# A nanobody against a phage cupin protein

The starting design is a 117-residue nanobody that meets its target, a cupin domain-containing protein from an uncultured Caudovirales phage, with both loops and framework.

Target: MKKYKLSESGDRGWFIGAFDRAVWKTDQFEVAYMFNPKGDISPKHLHKVAKELSLIVSGHVIANGEHFTAGEIFEVMPGEELYCEYLEDTVTVCVKTPSILNDKYYI

Starting nanobody: QVQLQESGGGLVEAGGSLRLSCLGSGLDLDNYNTGWFRQAPGKEREFVASIRWDDGDTNYADSVKGRFTISRDNAKNTVYLQMSSLKPEDTAVYYCAGEYYSSRLVWGQGTQVTVSS

Backbone model:
Amino acid sequence: MKKYKLSESGDRGWFIGAFDRAVWKTDQFEVAYMFNPKGDISPKHLHKVAKELSLIVSGHVIANGEHFTAGEIFEVMPGEELYCEYLEDTVTVCVKTPSILNDKYYI
Amino acid sequence: QVQLQESGGGLVEAGGSLRLSCLGSGLDLDNYNTGWFRQAPGKEREFVASIRWDDGDTNYADSVKGRFTISRDNAKNTVYLQMSSLKPEDTAVYYCAGEYYSSRLVWGQGTQVTVSS
Repeated sequence: MKKYKLSESGDRGWFIGAFDRAVWKTDQFEVAYMFNPKGDISPKHLHKVAKELSLIVSGHVIANGEHFTAGEIFEVMPGEELYCEYLEDTVTVCVKTPSILNDKYYI
Repeated sequence: QVQLQESGGGLVEAGGSLRLSCLGSGLDLDNYNTGWFRQAPGKEREFVASIRWDDGDTNYADSVKGRFTISRDNAKNTVYLQMSSLKPEDTAVYYCAGEYYSSRLVWGQGTQVTVSS
């Protein structure tokens, strides 16, 4: 059994994927534990290739005008625009497939 | 610890030019997708321009295409926005932002650009 720390692996929050420091390195999918403080925004963006699922663990996000809280999931298809506003300190688990470095584009 | 600092804002007449700078400290901007966003009073923050860490590819909002140019000087750890043919509707606070490996954006504090007619 091996022990890892999220703070020492991958991109901040991204611990599985095609990243050099991923705990589990693979190009098939990527997984992150993400934190956004209250008042944060994700400006309008899209991913060209990857599909994304975001599970809200705690907090409150408005994604494309729709509200999400704990236990709720939103799915974003390749090429679909996404804009987020964080109404509370929010924790999400994000899964994207495939894992492609630098697939996010702001618009 | 990780910080972005904008400079170069100010008052300029319509048709004029300004160059904004974004200096990184505590981070190496050649590993970040970086870009500029702007926010006018009462409006949402909107995308202006970006430059990608891996291939240096640039992208622009339609409203600024052909008038604004983003560039990066890795030796100075600085990203620039050259603005020309400025219009009153370009008046906003301009924010530098950086993204490391799809993490959440790091934002600068903003610099005011005011374009008078």

Residues are numbered sequentially along each chain, not by an antibody scheme. Every structure and change in binding here is predicted, not measured.

The binder's framework rests on target Ile41, Pro43, Tyr106 and Ile107. CDR1 and CDR2 gather around target Asn102, while CDR3 stretches from target Asp11 and Trp14 to Asp40 and Lys104. Each trial modifies the baseline, the best design so far.

## The start of CDR3, and CDR2

Trial 1, E99D, shortens a glutamate that lies against target Lys104 and Tyr106 and forms a salt bridge with the lysine. It is likely a wash, and the baseline stays. Aspartate keeps those contacts and adds a hydrogen bond to Tyr106, so either acid seems to serve in this pose.

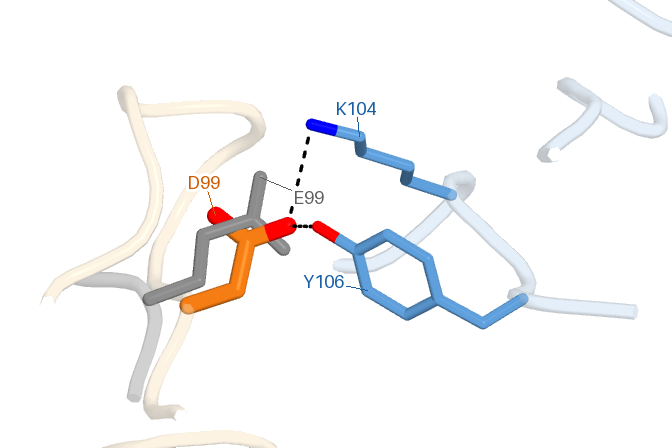
E99D beside target Lys104 and Tyr106, with the old side chain gray, the new one orange and target residues blue. Only one of the repeated predictions is pictured each time, with dashes for its possible hydrogen bonds; the text goes by what most predictions agree on, which may be fewer bonds.

Trial 2, R52L, replaces an arginine that hydrogen-bonds to target Asn102 and Lys104 and touches Tyr105. The target is expected to find this variant an unchanged partner, so arginine stays. Leucine only grazes Asn102, suggesting that those bonds add little net benefit.

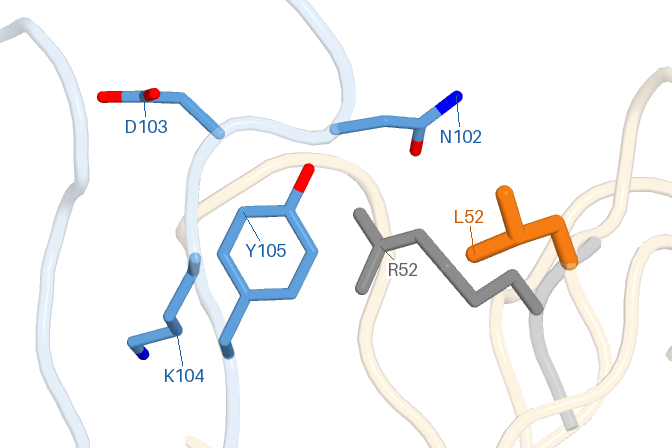
R52L with target Asn102, Asp103, Lys104 and Tyr105.

Trial 3, W53H, changes a tryptophan resting on target Asn102. Predicted binding surpasses the baseline's, and W53H is carried forward. Histidine makes no steady contact, binder Arg52 and Asp54 lose some of theirs, and framework Glu44 reaches target Tyr83. That last contact also appears with R52L, so the contacts do not readily explain the gain.

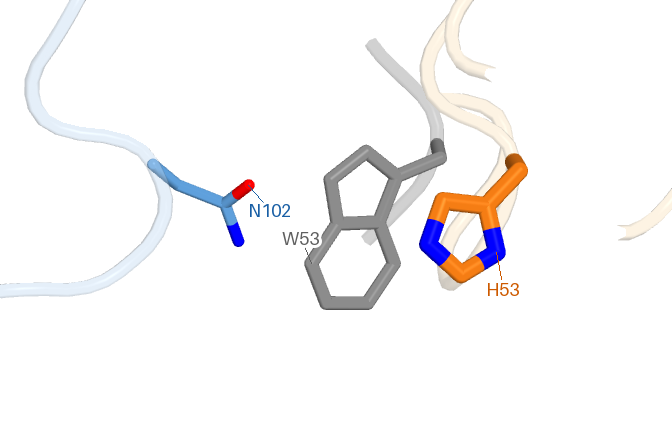
W53H near target Asn102.

## The middle of CDR3

Trial 4, Y101M, removes a ring that leans on target Phe19 and Leu101. It is likely to make no difference and is set aside. Methionine touches target Asp11 instead, so the ring's hydrophobic contacts appear dispensable.

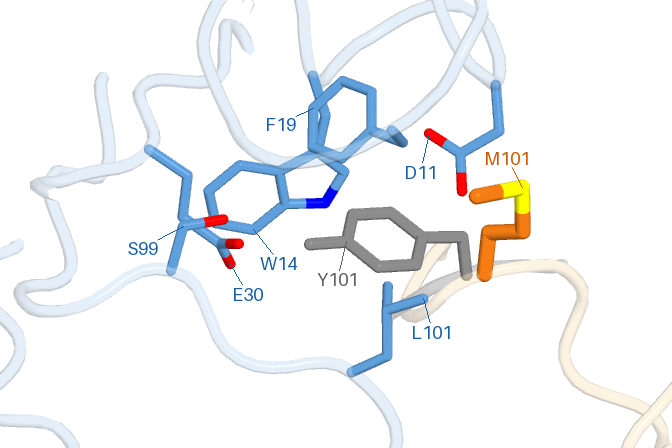
Y101M with target Asp11, Phe19 and Leu101.

Trial 5, S102A, alters a serine that touches target Trp14 and hydrogen-bonds to it through the binder's backbone. The target should find this an equally good partner, and serine stays. Alanine preserves both contacts, which evidently need no hydroxyl.

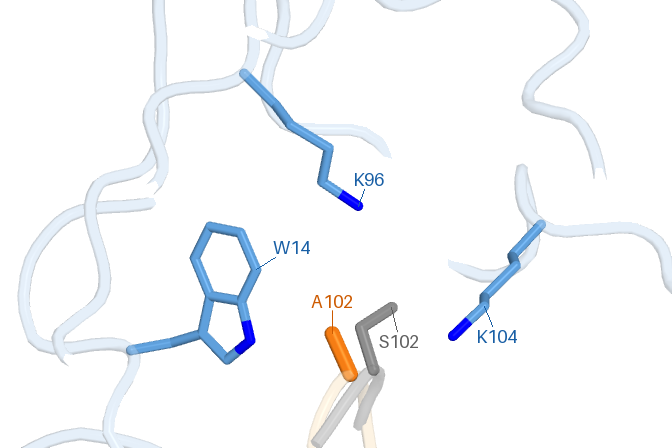
S102A beside target Trp14.

Trial 6, Y101S, puts a small polar residue in place of the tyrosine on target Phe19 and Leu101. Computed binding resembles that of the baseline, which stands. Serine hydrogen-bonds to target Asp11. With three such different side chains performing alike, this position seems permissive in this pose.

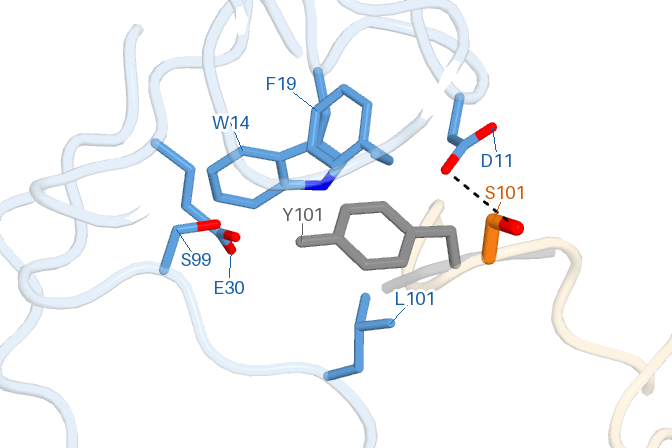
Y101S with target Asp11, Phe19 and Leu101.

Trial 7, Y100F, takes the hydroxyl off a tyrosine lying against target Asp11. It is likely neutral and is not kept. Phenylalanine makes the same contact, so the ring probably suffices.

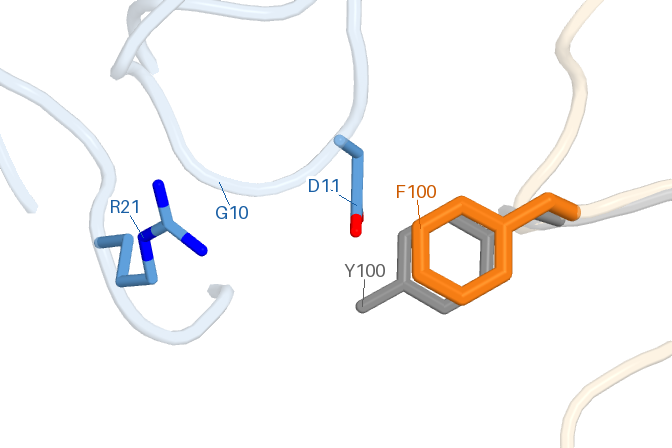
Y100F with target Gly10, Asp11 and Arg21.

Trial 8, R104P, replaces an arginine that hydrogen-bonds to the backbone of target Phe35 and touches Asn36 and Pro37. The target is predicted to find this a tighter partner, and it becomes the baseline. Proline settles against target Met34 and Asn36, while binder Tyr100 and Ser103 gain contacts with target Arg12. Because proline restricts the backbone, it may hold CDR3 in a shape suited to this surface.

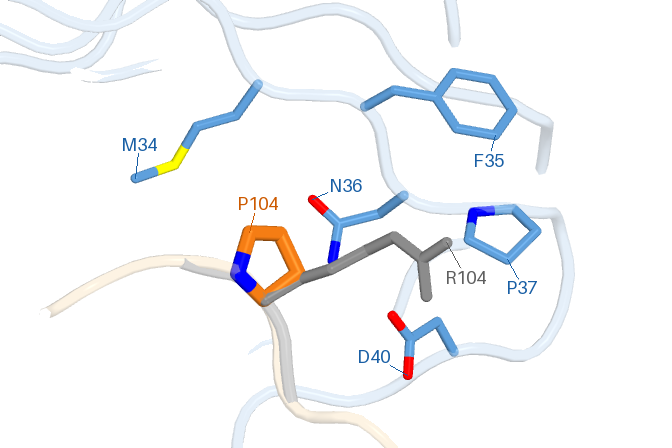
R104P with target Met34, Phe35, Asn36, Pro37 and Asp40.

## CDR3 and its neighbouring loops

Trial 9 is D54L/E99L/S102W/S103K. In the baseline, these residues hydrogen-bond, respectively, to target Asn102, Tyr106, Trp14, and the backbone of Asp11 and Arg12; binder Glu99 also pairs with target Lys104. Predicted binding falls far behind, and the set is dropped. The variant has no reliable pose. Lost charge pairing and added bulk are plausible causes, but no single substitution can be blamed.

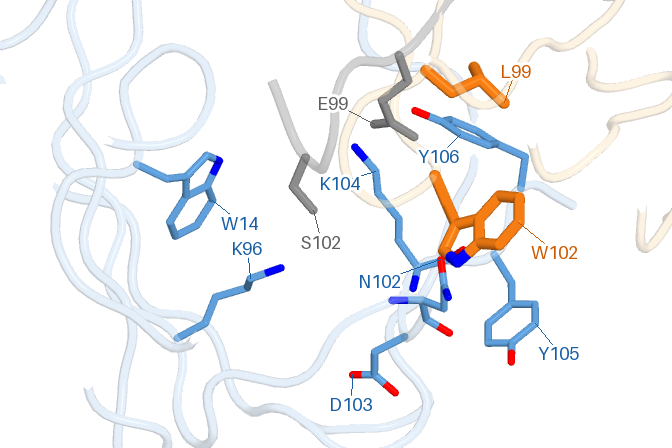
S102W and E99L laid onto the earlier design's pose, near target Trp14, Lys104 and Tyr106.

Trial 10 is Y32Q/D57T/E99D/Y100I. Binder Tyr32 hydrogen-bonds to target Arg12, and binder Asp57 has no steady contact. Binder Glu99 engages target Lys104 and Tyr106, and binder Tyr100 touches target Asp11 and Arg12. The set is likely an improvement, and all four are carried forward.

The pose shifts. Asp99 now forms a salt bridge with target Arg12, while Ile100 lies on target Tyr106 and uses its backbone to hydrogen-bond to that residue and Lys104. Binder Tyr101 also moves onto Tyr106; Gln32 and Thr57 make no steady contact. The new arrangement may explain the gain, but the credit belongs to the group, since E99D alone was neutral earlier.

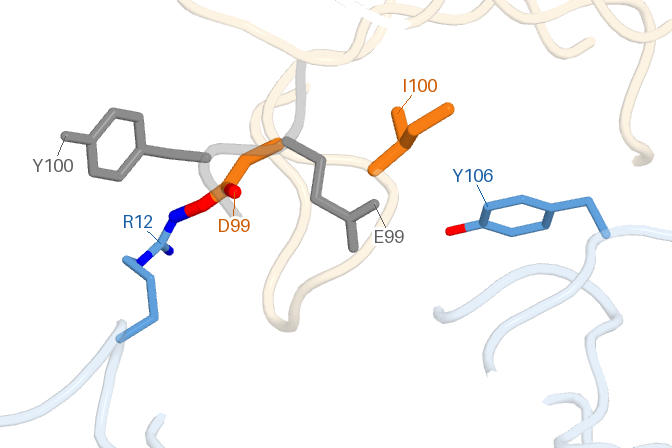
Y100I and E99D with target Arg12 and Tyr106, the old binder laid onto the new pose.

Trial 11 is R52G/D99V/I100M/S102T. Binder Arg52 bonds to target Asn102, Asp99 to target Arg12, and Ile100 to target Lys104 and Tyr106. Binder Ser102 touches Arg12 and bonds through its backbone to Lys104. The target is expected to find this a far looser partner, so the baseline stays.

The pose moves again: Gly52 loses contact, Val99 rests on Tyr106, Met100 only brushes target Asp11 and Arg12, and Thr102 turns to target Asp11 and Trp14. Losing the salt bridge and the backbone bonds to Lys104 and Tyr106 together probably costs a great deal.

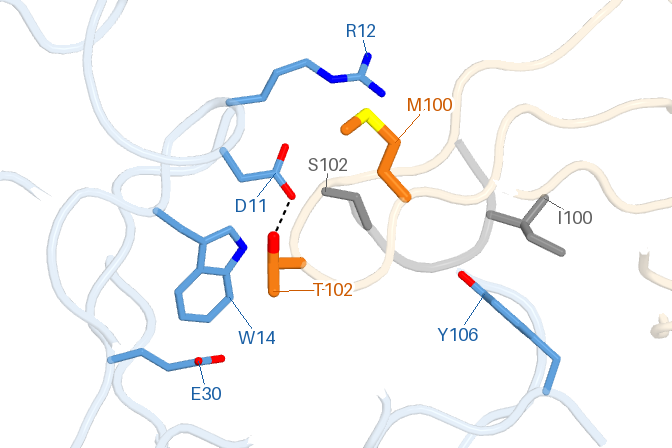
S102T and I100M with target Asp11, Arg12, Trp14 and Tyr106.

## CDR3 along the target's C-terminal segment

Trial 12, I100L, swaps in an isomer of the residue that sits on target Tyr106 and bonds to it and Lys104. Computed binding trails the baseline's, so isoleucine stays. Leucine keeps the Tyr106 contacts but loses the bond to Lys104. Isoleucine branches closer to the backbone, which may favor the conformation that makes both bonds.

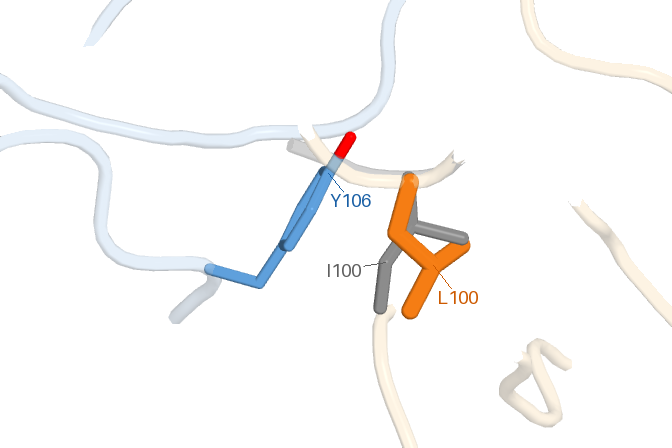
I100L against target Tyr106.

Trial 13 is R52S/Y101T/S102N/L105P. The old residues contact, in order, target Asn102, Lys104 and Tyr106, Arg12 and Lys104, and Pro43. This is likely a major setback and is discarded. Ser52 loses contact, Thr101 hardly reaches the target, Asn102 of the binder bonds to target Asp11, and Pro105 still meets Pro43. Binder Ile100 loses its bond to Lys104, and binder Asp99 comes close to the like-charged Asp11. Both effects could contribute.

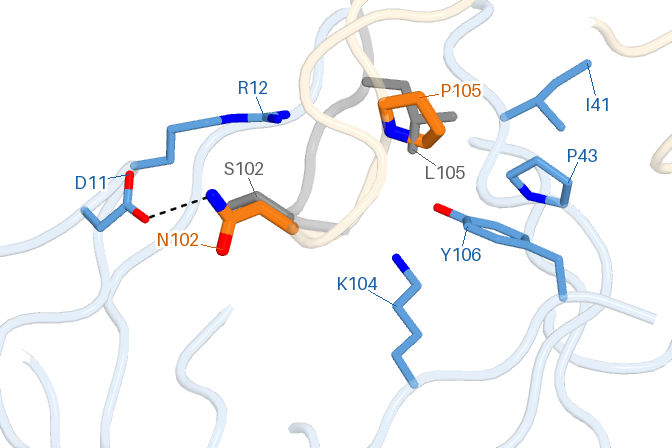
S102N and L105P with target Asp11, Arg12, Pro43 and Lys104.

Trial 14 is R52Q/Y101H/S103Y/L105F. It changes the residues touching target Asn102, Lys104 and Tyr106, Met34, and Pro43, respectively. The target is predicted to hold this variant much more loosely, and the baseline stands. In a shifted pose, Gln52 has no steady contact, His101 and Tyr103 merely skim the target, and Phe105 lies on Pro43 and Tyr106. Binder Ile100 and Ser102 both lose their bonds to Lys104, perhaps because the larger side chains displace the loop.

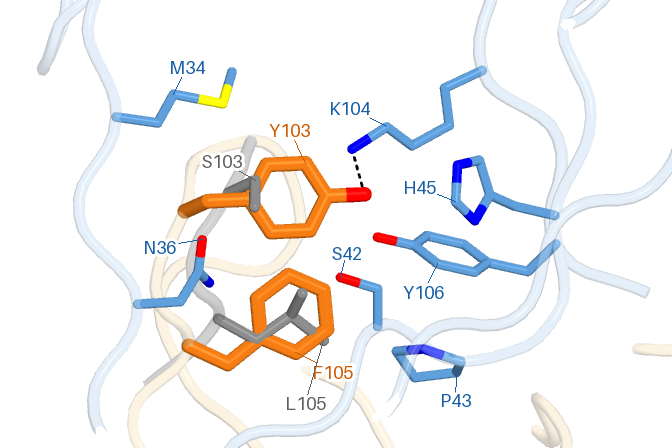
S103Y and L105F with target Met34, Pro43, Lys104 and Tyr106.

Trial 15, D99V/I100V/S102Q/L105Q, alters the salt bridge to target Arg12, both residues whose backbones bond to target Lys104, and the leucine on target Pro43. Predicted binding lags far behind the baseline's, and the set is rejected. No dependable pose emerges, so the individual effects cannot be separated.

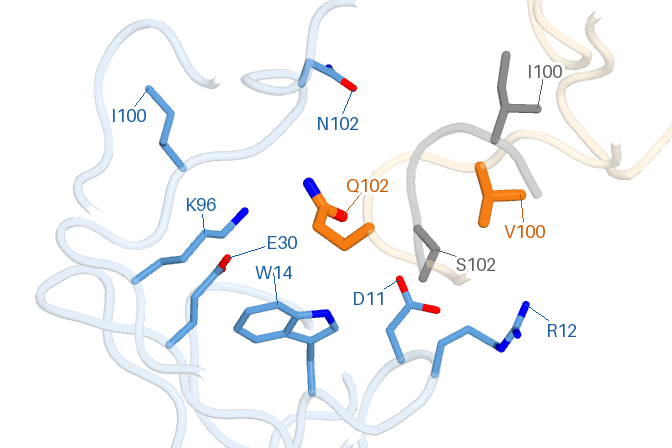
S102Q and I100V laid onto the earlier design's pose, near target Asp11, Arg12 and Trp14.

## CDR3 at target Met34, Arg12 and Pro43

Trial 16, S103W, enlarges a serine that touches target Met34. It is likely a setback, so serine stays. Tryptophan reaches Met34 and also target Asn36, Ser42 and Tyr86. The contacts do not explain the loss, though accommodating the ring may strain the loop.

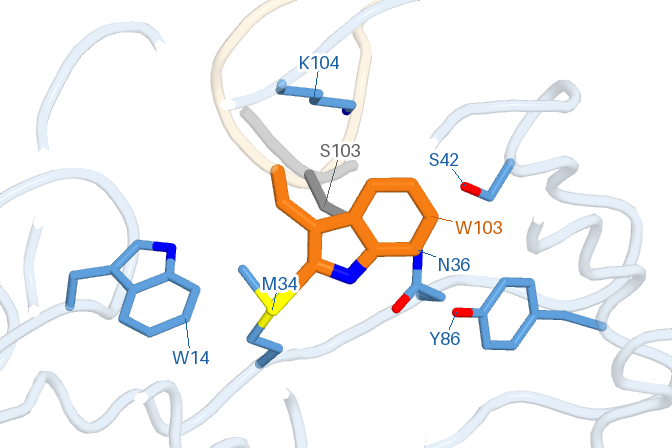
S103W with target Met34, Asn36, Ser42 and Tyr86.

Trial 17, D99Q, neutralizes the aspartate paired with target Arg12. The target is expected to find this a looser partner, and aspartate stays. Glutamine touches Arg12 but cannot form a salt bridge, and binder Ser102 loses its bond to target Lys104. The charge pair probably helps position the loop.

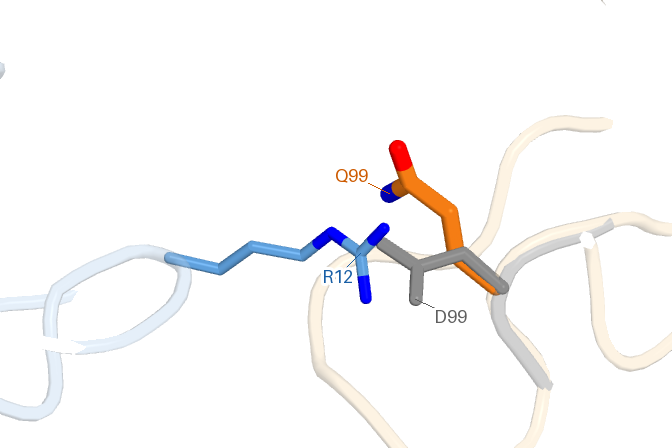
D99Q beside target Arg12.

Trial 18, L105G, removes the side chain resting on target Pro43. Computed binding falls far short of the baseline's, and leucine stays. No reliable pose is found. Glycine gives up a hydrophobic contact and frees the backbone, and either could unsettle CDR3.

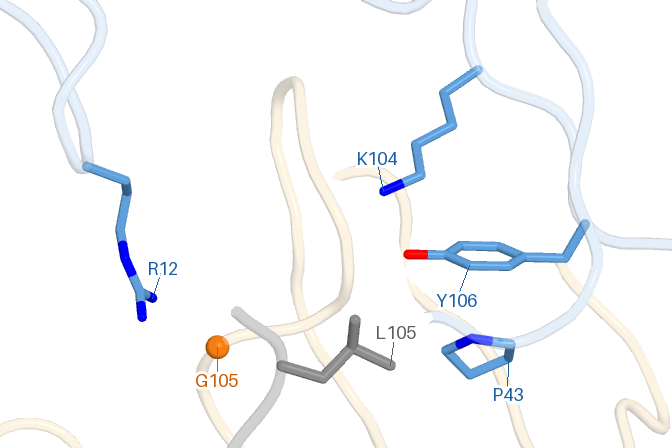
L105G with target Arg12, Pro43, Lys104 and Tyr106.

## What the target wants

The best design comes from trial 10 and carries Y32Q/W53H/D57T/E99D/Y100I/R104P. It is predicted to bind far better than the start, with a confidently modelled interface.

Final nanobody: QVQLQESGGGLVEAGGSLRLSCLGSGLDLDNQNTGWFRQAPGKEREFVASIRHDDGTTNYADSVKGRFTISRDNAKNTVYLQMSSLKPEDTAVYYCAGDIYSSPLVWGQGTQVTVSS

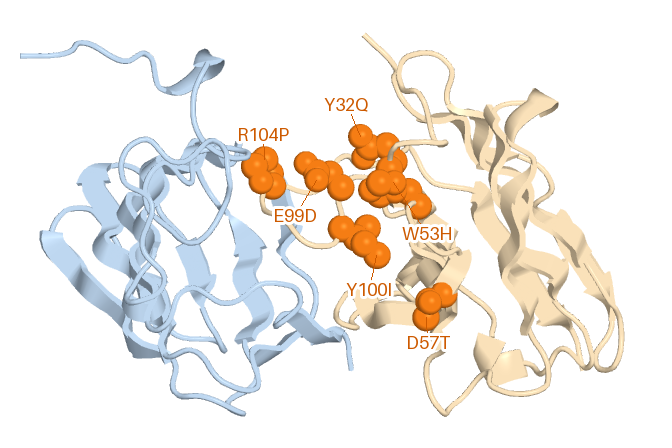
The final complex, with the target pale blue, the binder pale orange and side chains that differ from the start as orange spheres.

The predictions favor a CDR3 that links target Arg12 to Lys104 and Tyr106. That means aspartate at binder position 99 for the salt bridge, and isoleucine at 100, whose backbone joins that of Ser102 in bonding to Lys104. They also favor a small residue at 103, proline at 104, and leucine at 105 against target Pro43. Binder Tyr101 lies on Lys104 and Tyr106, though it is never varied alone in this pose. In CDR2, histidine is preferred to tryptophan at 53.

The untested framework supplies the rest: binder Phe37, Phe47 and Trp107 cover target Pro43, Tyr106 and Ile107, while binder Glu44 and Arg45 meet target Tyr83.

The predictions argue against neutralizing position 99, placing leucine at 100, adding bulk at 103 or stripping the side chain from 105. Preserving the loop's salt bridge and backbone hydrogen bonds appears to matter more than adding contacts.